Biochemist: Which surface of the bacterial thiamine biosynthesis protein ThiS does this nanobody cover? Both chains are numbered sequentially, with no antibody scheme.

The target is: MPIKVILSSTLRKYVPGYDPIKGLEMEVEEGTTLKDVMVRLKIPEKDIKIAMVNGVRVRLNKKLEGNERIGLFPAVGGG

The starting nanobody is: QVQLQESGGGLVQPGGSLRLSCAASGRTSGALDMSWFRQAPGKEREFVATADLIDGSTFYADSVQGRFTVSRDNAKNTVYLQMNSLKPEDTAVYYCAILIRLRRNTLRDYWGQGTQVTVSS

In silico complex, binder last:
């Protein structure tokens, strides 16, 4: 099932060649959670302040249904 | 397209060892890593270990650090999970996954069917 991952700020370092205009497309299996996506991208949980699915803030155990737009926002000082 | 085949699961007593294998076939060019996950009944699927196929580094979940070792056989497109000092809490279906870069902004994730590991006296 397809998803799009939008990385903000310093999180882009985890995906070399990240295109901020197109975002990152991923094909994932059913039952995949947002935490699974972070693990696959090697993004430490401690680096995430806010996770959103289709513009709604979610917990990392959110199960994905396909065709979501995922936003990950870093834990940076002064936010 | 890629197919993954896990093997090596079984029944083992606490303190025992098992070695899981994951063989990848098909078009594996662009592979970034191969990883192990597990899912126990009634629980969320959890990360176990990753072997980075580009730089050779490995990464483990805290719950298995020091007991499990992931390794790769480059000639056979195969990744192994050596599981030592097994505990009942390690009982789960173990899944192999491979992450492939199709192009600069597109990744694809492939998963195997899983192999059962049961740690019980």
């Amino acid at each position: 099932m397809p998803i799009k991952v939008i990385l903000s700020s310093t999180l882009r370092k985890y995906v070399p060649g990240y295109d901020p205009i197109k975002g990152l497309e991923m094909e994932v299996e059913e039952g995949t959670t947002l935490k699974d996506v972070m693990v696959r991208l090697k993004i430490p949980e401690k680096d995430i302040k806010i996770a959103m699915v289709n513009g709604v803030r979610v917990r990392l155990n959110k199960k994905l249904e396909g065709n979501e737009r995922i936003g990950l926002f870093p834990a940076v000082g002064g936010g | 397209q890629v197919q993954l085949q896990e093997s090596g699961g079984g029944l083992v007593q606490p303190g025992g060892s098992l070695r899981l294998s994951c063989a990848a076939s098909g078009r594996t060019s662009g592979a970034l890593d191969m990883s192990w996950f597990r899912q126990a009944p009634g629980k969320e699927r959890e990360f176990v270990a990753t072997a980075d196929l580009i730089d050779g580094s490995t990464f483990y979940a805290d719950s298995v650090q020091g007991r499990f070792t992931v390794s790769r056989d480059n000639a056979k497109n195969t990744v192994y999970l050596q599981m030592n000092s097994l505990k009942p809490e390690d009982t789960a279906v173990y899944y192999c996954a491979i992450l492939i870069r199709l192009r600069r902004n597109t990744l694809r994730d492939y998963w195997g069917q899983g192999t059962q590991v049961t740690v019980s006296s």

Structural biologist: It covers a strand and a neighbouring helix. The binder's CDR3 pairs backbone to backbone with the strand at target E25 and E27. On the helix, target D36 forms a salt bridge with binder R45, target V39 lies against binder F37 and F47, and target R40 meets binder D33, S35 and D109. All the structures and outcomes here come from computation rather than measurement.

Biochemist: I'll call the best design so far the incumbent. What does the mutation Y110→R in CDR3 do?

Structural biologist: The modelled interaction gets much stronger, and this variant becomes the incumbent. The tyrosine has no consistent partner, whereas arginine forms a salt bridge with target E27. Binder W111 also gains a backbone hydrogen bond to target E29. A positive charge seems well suited to this acidic stretch.

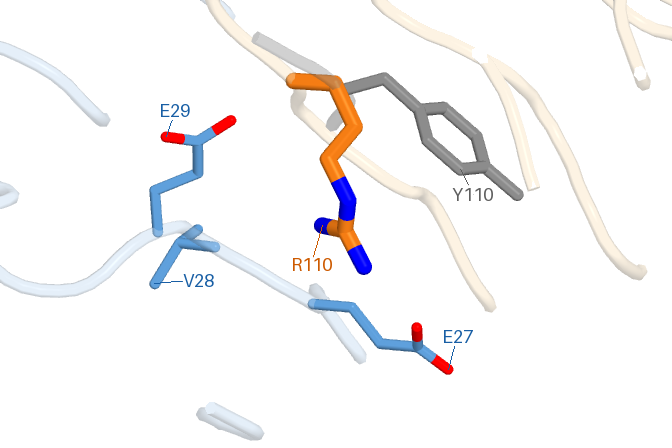
Y110→R is shown with the old side chain in gray, the new one in orange, and target E27, V28 and E29 in blue. Each close-up shows one of several predicted models, with close polar atoms joined by dashes; the discussion ignores those that don't recur across predictions.

Biochemist: With R110 in place, what about S35→R in CDR1?

Structural biologist: Predicted binding is far weaker. Serine hydrogen-bonds to target R40. Arginine reaches the backbone of target V39 and rests against K42, but it brings its positive charge close to R40. Repulsion and crowding probably outweigh the new contacts.

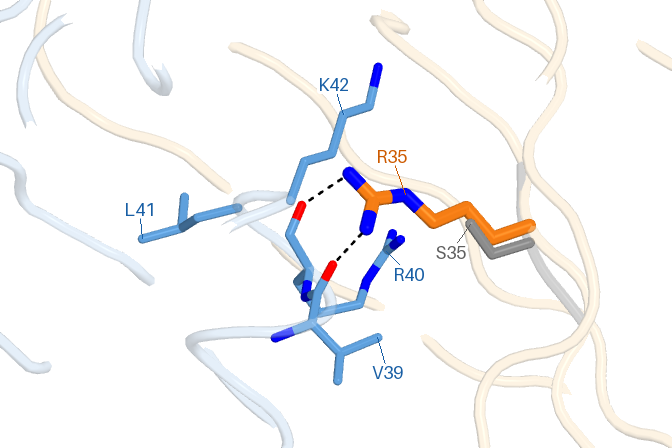
S35→R is shown with target V39, R40, L41 and K42.

Biochemist: How does D33→L, also in CDR1, fare?

Structural biologist: It greatly weakens the modelled interaction. Aspartate forms salt bridges with target R40 and K42. The leucine variant cannot be placed reliably, so its contacts are unknown, but a hydrocarbon side chain presumably leaves that basic patch short of a polar partner.

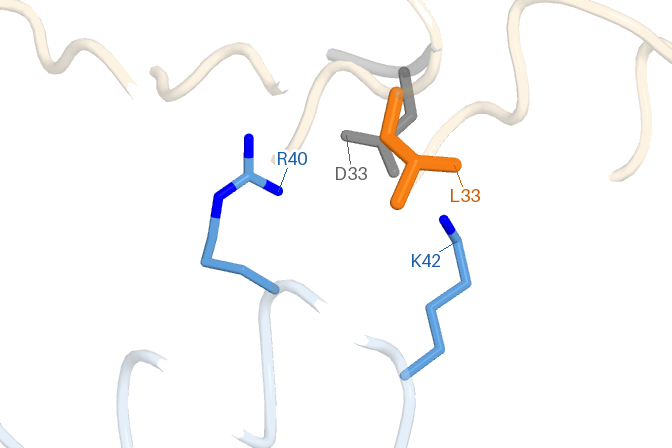
D33→L is overlaid on the earlier design's pose, beside target R40 and K42.

Biochemist: And L102→I in CDR3?

Structural biologist: The predicted strength is essentially unchanged, so leucine stays. Either isomer only grazes target E27, which may be why moving the branch point matters so little.

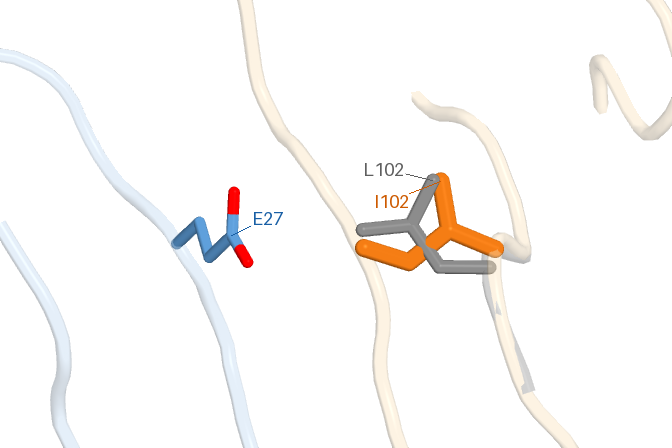
L102→I is shown near target E27.

Biochemist: What happens with A97→Q, at the base of CDR3?

Structural biologist: The computed interaction becomes much weaker. Alanine sits just within reach of target R40, and with glutamine no dependable arrangement of the complex emerges. There may be too little room for the longer side chain.

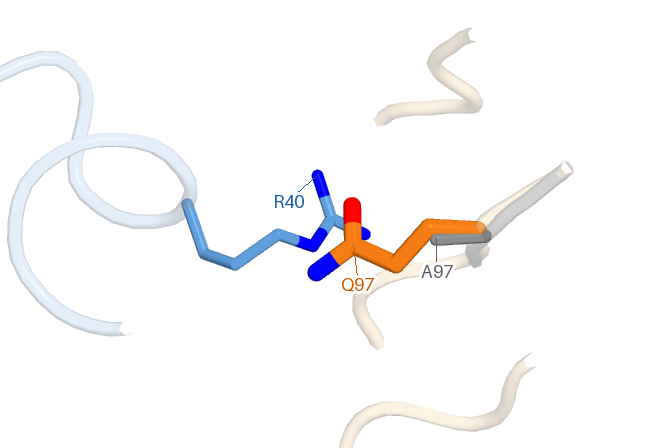
A97→Q is superimposed on the earlier design's pose, with target R40.

Biochemist: Back in CDR1, what does D33→Y give?

Structural biologist: A far weaker interaction in the model. The ring lies against target K42, but the aspartate's salt bridges to R40 and K42 are gone. Aromatic packing appears to be a poor substitute for polar contact with R40.

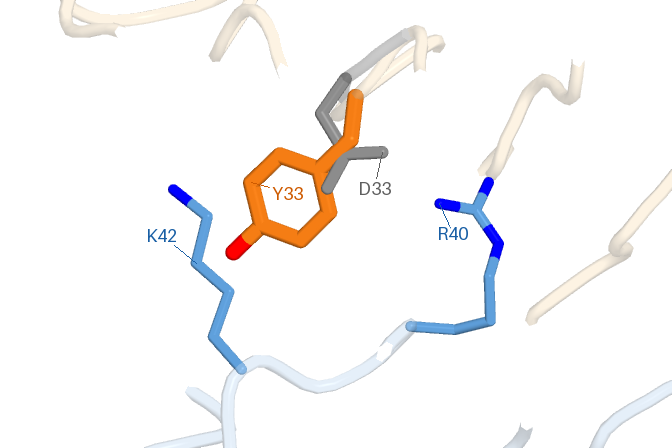
D33→Y is shown beside target R40 and K42.

Biochemist: What about R101→P in CDR3?

Structural biologist: Predicted binding weakens. In the incumbent, arginine only brushes target P16, and proline has no lasting contact. Nearby contacts shift: binder R110 gains a salt bridge to target E29, for instance, while binder L99 stops packing against target R40. Proline's constrained backbone may reshape the loop.

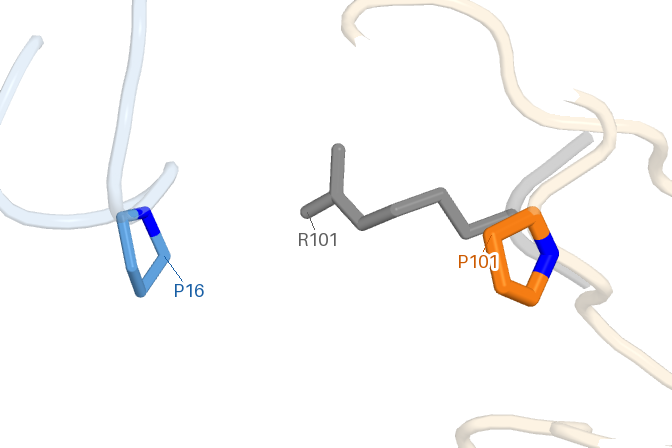
R101→P is shown with target P16.

Biochemist: Further along that loop, how does R108→K compare?

Structural biologist: The modelled interaction holds level, and the incumbent keeps arginine. Lysine still lies against target E27 but lacks arginine's salt bridge to it. Binder R110 gains a salt bridge with target E29 as binder W111 loses its hydrogen bond there, so the changes may cancel.

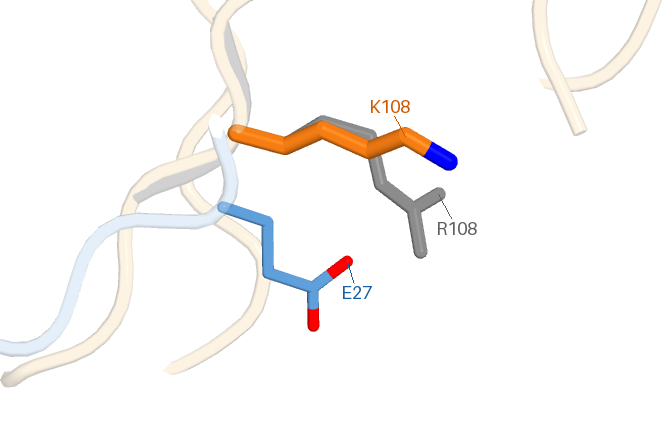
R108→K is shown beside target E27.

Biochemist: And R110→G?

Structural biologist: That makes the predicted interaction much weaker. Glycine gives up the salt bridge to target E27 and scarcely reaches E29. Since tyrosine also does far worse than arginine here, the charge pairing looks important.

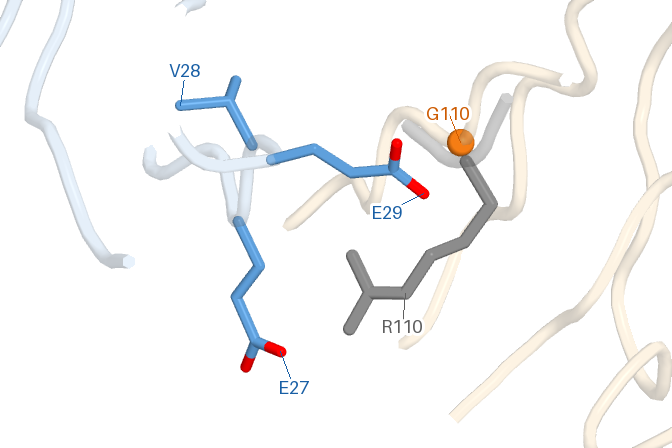
R110→G is shown with target E27, V28 and E29.

Biochemist: What does L107→M do in CDR3?

Structural biologist: It strengthens the modelled interaction and joins R110 in the incumbent. Methionine keeps leucine's backbone hydrogen bonds to target E25 and E27 and its packing against L24, and also reaches L41. Its longer, flexible chain probably fits better between strand and helix. Binder R104 picks up target G17 and D19, and binder N105 meets target K22, although binder T106 loses its hold on target E25.

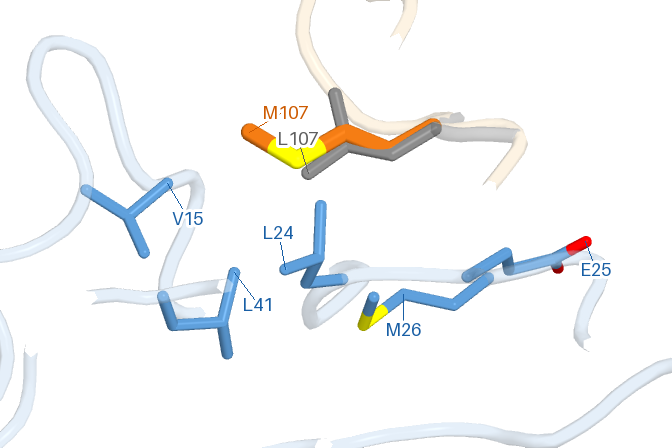
L107→M is shown among target V15, L24, E25, M26 and L41.

Biochemist: What about its neighbour, T106→K?

Structural biologist: There is no appreciable change in predicted binding, so threonine remains. It only skims target L24 and E25, while lysine lies along E25 and E27 and forms a salt bridge with E27. The contacts don't explain why this brings no gain.

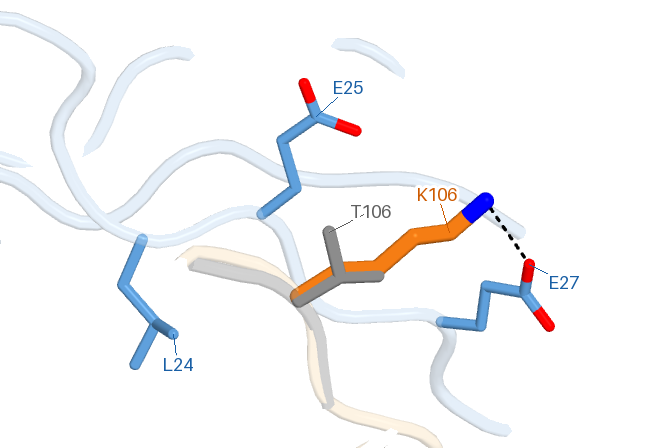
T106→K is shown with target L24, E25 and E27.

Biochemist: How does S35→F in CDR1 turn out?

Structural biologist: The computed interaction weakens sharply. Serine's hydroxyl bonds to target R40, which phenylalanine has no hydroxyl to do, and the variant finds no convincing placement. Together with the arginine result, this suggests a site for a small polar residue.

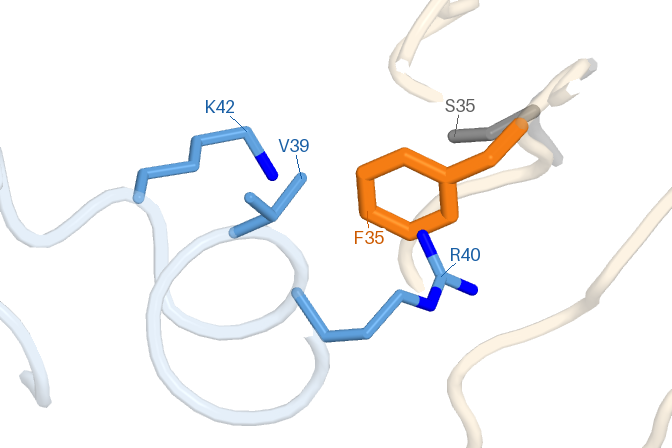
S35→F is overlaid on the earlier design's pose, with target V39, R40 and K42.

Biochemist: And R108→N in CDR3?

Structural biologist: Binding is predicted to be much weaker. Arginine packs and pairs its charge with target E27, which asparagine hardly reaches. Binder R110 also loses its salt bridge to that glutamate, and binder W111 its hydrogen bond to target E29. Since lysine is tolerated, the position seems to need length, positive charge or both.

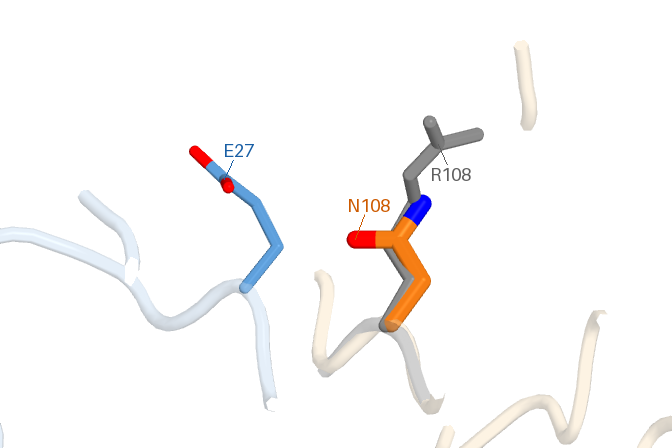
R108→N is shown near target E27.

Biochemist: Next door, what does D109→N do?

Structural biologist: The modelled interaction gets weaker. Asparagine preserves the backbone pairing with target E27 and the packing against R40, but the salt bridge to R40 becomes a hydrogen bond. Other losses include binder R110's salt bridge to target E27 and binder M107's contact with target L41. The negative charge may help seat the whole loop.

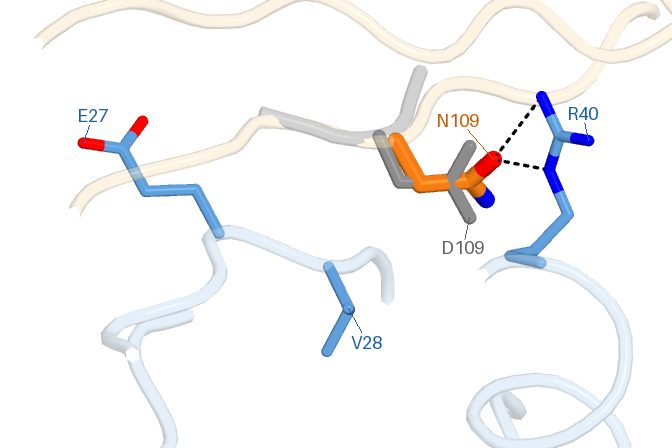
D109→N is shown with target E27, V28 and R40.

Biochemist: What about R104→K, in the middle of CDR3?

Structural biologist: Predicted strength stays about the same, and arginine is retained. It hydrogen-bonds to the backbone of target G17 and rests on D19, whereas lysine makes only glancing contact with G17. Binder M107 also slips off target L41. Why these losses cost so little is unclear from the contacts.

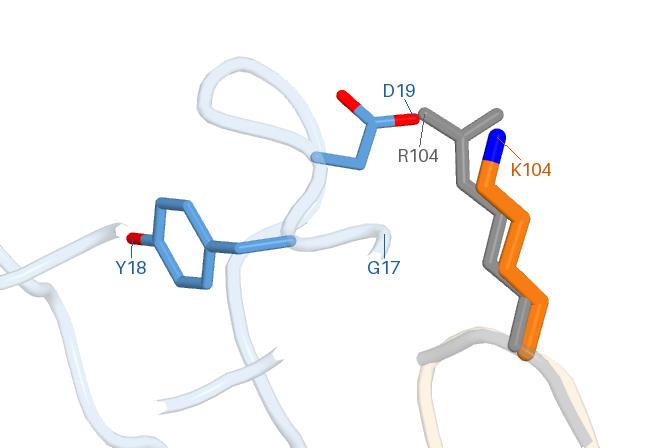
R104→K is shown beside target G17, Y18 and D19.

Biochemist: How does M107→S compare?

Structural biologist: It leaves the modelled interaction far weaker, with no trustworthy binding geometry. Serine could in principle make the same backbone bonds, so the likely cause is losing methionine's hydrophobic packing against target L24 and L41. Leucine supplies part of that packing too.

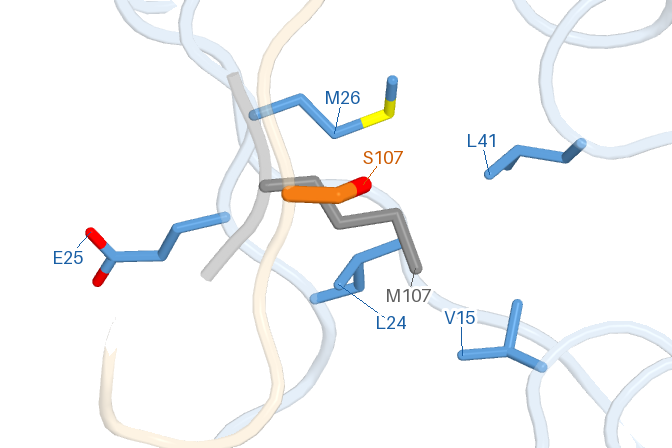
M107→S is superimposed on the earlier design's pose, among target V15, L24, E25, M26 and L41.

Biochemist: And D33→N in CDR1?

Structural biologist: The predicted interaction grows stronger, making this variant the incumbent. The salt bridges to target R40 and K42 give way to hydrogen bonds with R40, including its backbone. Binder A97 gains a backbone hydrogen bond to the same arginine, while binder R108 loses its packing against target E27. An amide can both donate and accept hydrogen bonds, which may explain why asparagine improves on aspartate where nonpolar leucine and bulky tyrosine do not.

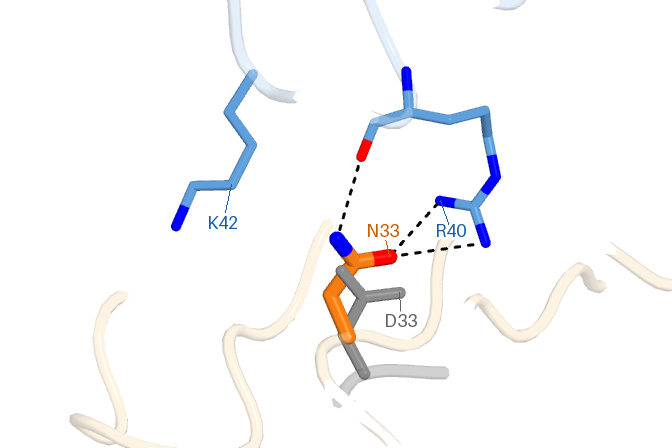
D33→N is shown with target R40 and K42.

Biochemist: On that background, what does N105→K in CDR3 do?

Structural biologist: It weakens the computed interaction. Both residues lie against target K22 and pair with the backbone of E25, so the contacts offer no explanation. Placing a positive charge near target K22 is one possible cost.

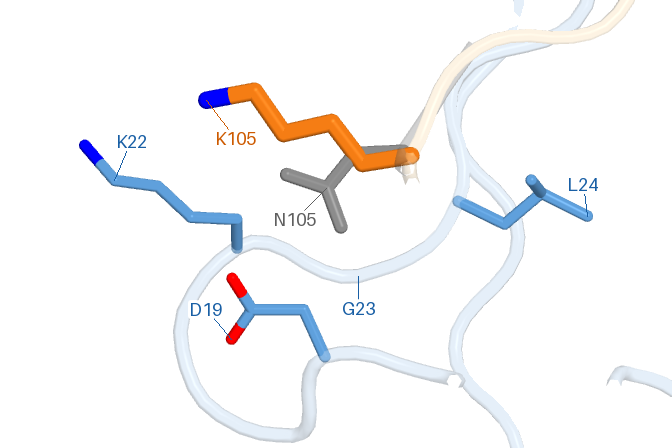
N105→K is shown with target D19, K22, G23 and L24.

Biochemist: What about D109→S?

Structural biologist: Modelled binding is weaker than the incumbent's. Serine keeps the backbone pairing with target E27 and hydrogen-bonds to R40, but lacks aspartate's salt bridge and packing there. Binder S35 and A97 also lose their hydrogen bonds to target R40. As with asparagine, a neutral side chain seems unable to replace the charge.

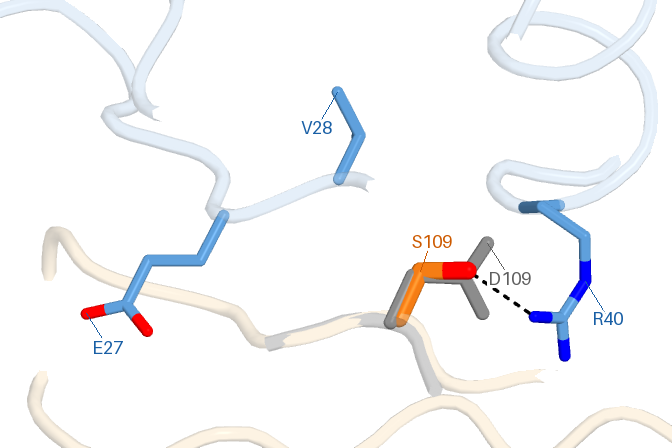
D109→S is shown beside target E27, V28 and R40.

Biochemist: Which design is best overall?

Structural biologist: The one carrying Y110→R, L107→M and D33→N. Its interface is confidently predicted, and its modelled interaction is much stronger than that of the starting nanobody.

Its sequence is: QVQLQESGGGLVQPGGSLRLSCAASGRTSGALNMSWFRQAPGKEREFVATADLIDGSTFYADSVQGRFTVSRDNAKNTVYLQMNSLKPEDTAVYYCAILIRLRRNTMRDRWGQGTQVTVSS

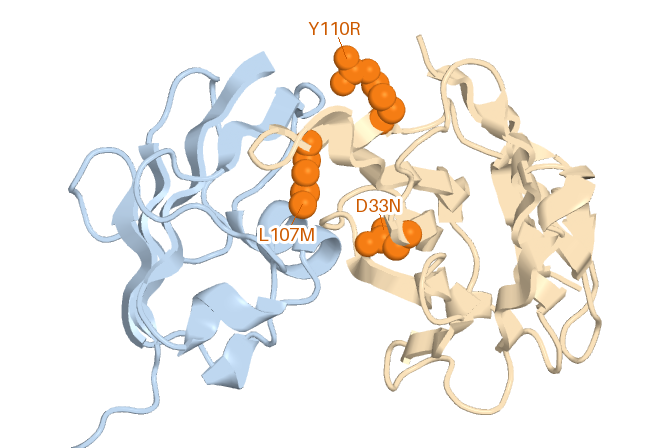
The final complex is shown with the target in pale blue, the binder in pale orange, and side chains that differ from the start as orange spheres.

Biochemist: So what does this target want from a binder?

Structural biologist: Along the strand, the predictions favor a CDR3 that pairs with the backbone of target E25 and E27 and presents a hydrophobic side chain at binder position 107, with methionine ahead of leucine. They also favor long, positive side chains facing target E27: arginine at binder 110, and arginine or lysine at 108.

On the helix, they favor surrounding target R40 with compact polar partners, namely binder N33, S35 and D109. Negative charge is preferred at 109, while a neutral amide does better at 33, so a salt bridge is not automatically the best contact.

They argue against bulk at binder 35 and 97, leucine or tyrosine at 33, proline at 101, lysine at 105, and short neutral residues at 107, 108 or 110. The mutations at binder 102, 104 and 106 make little predicted difference.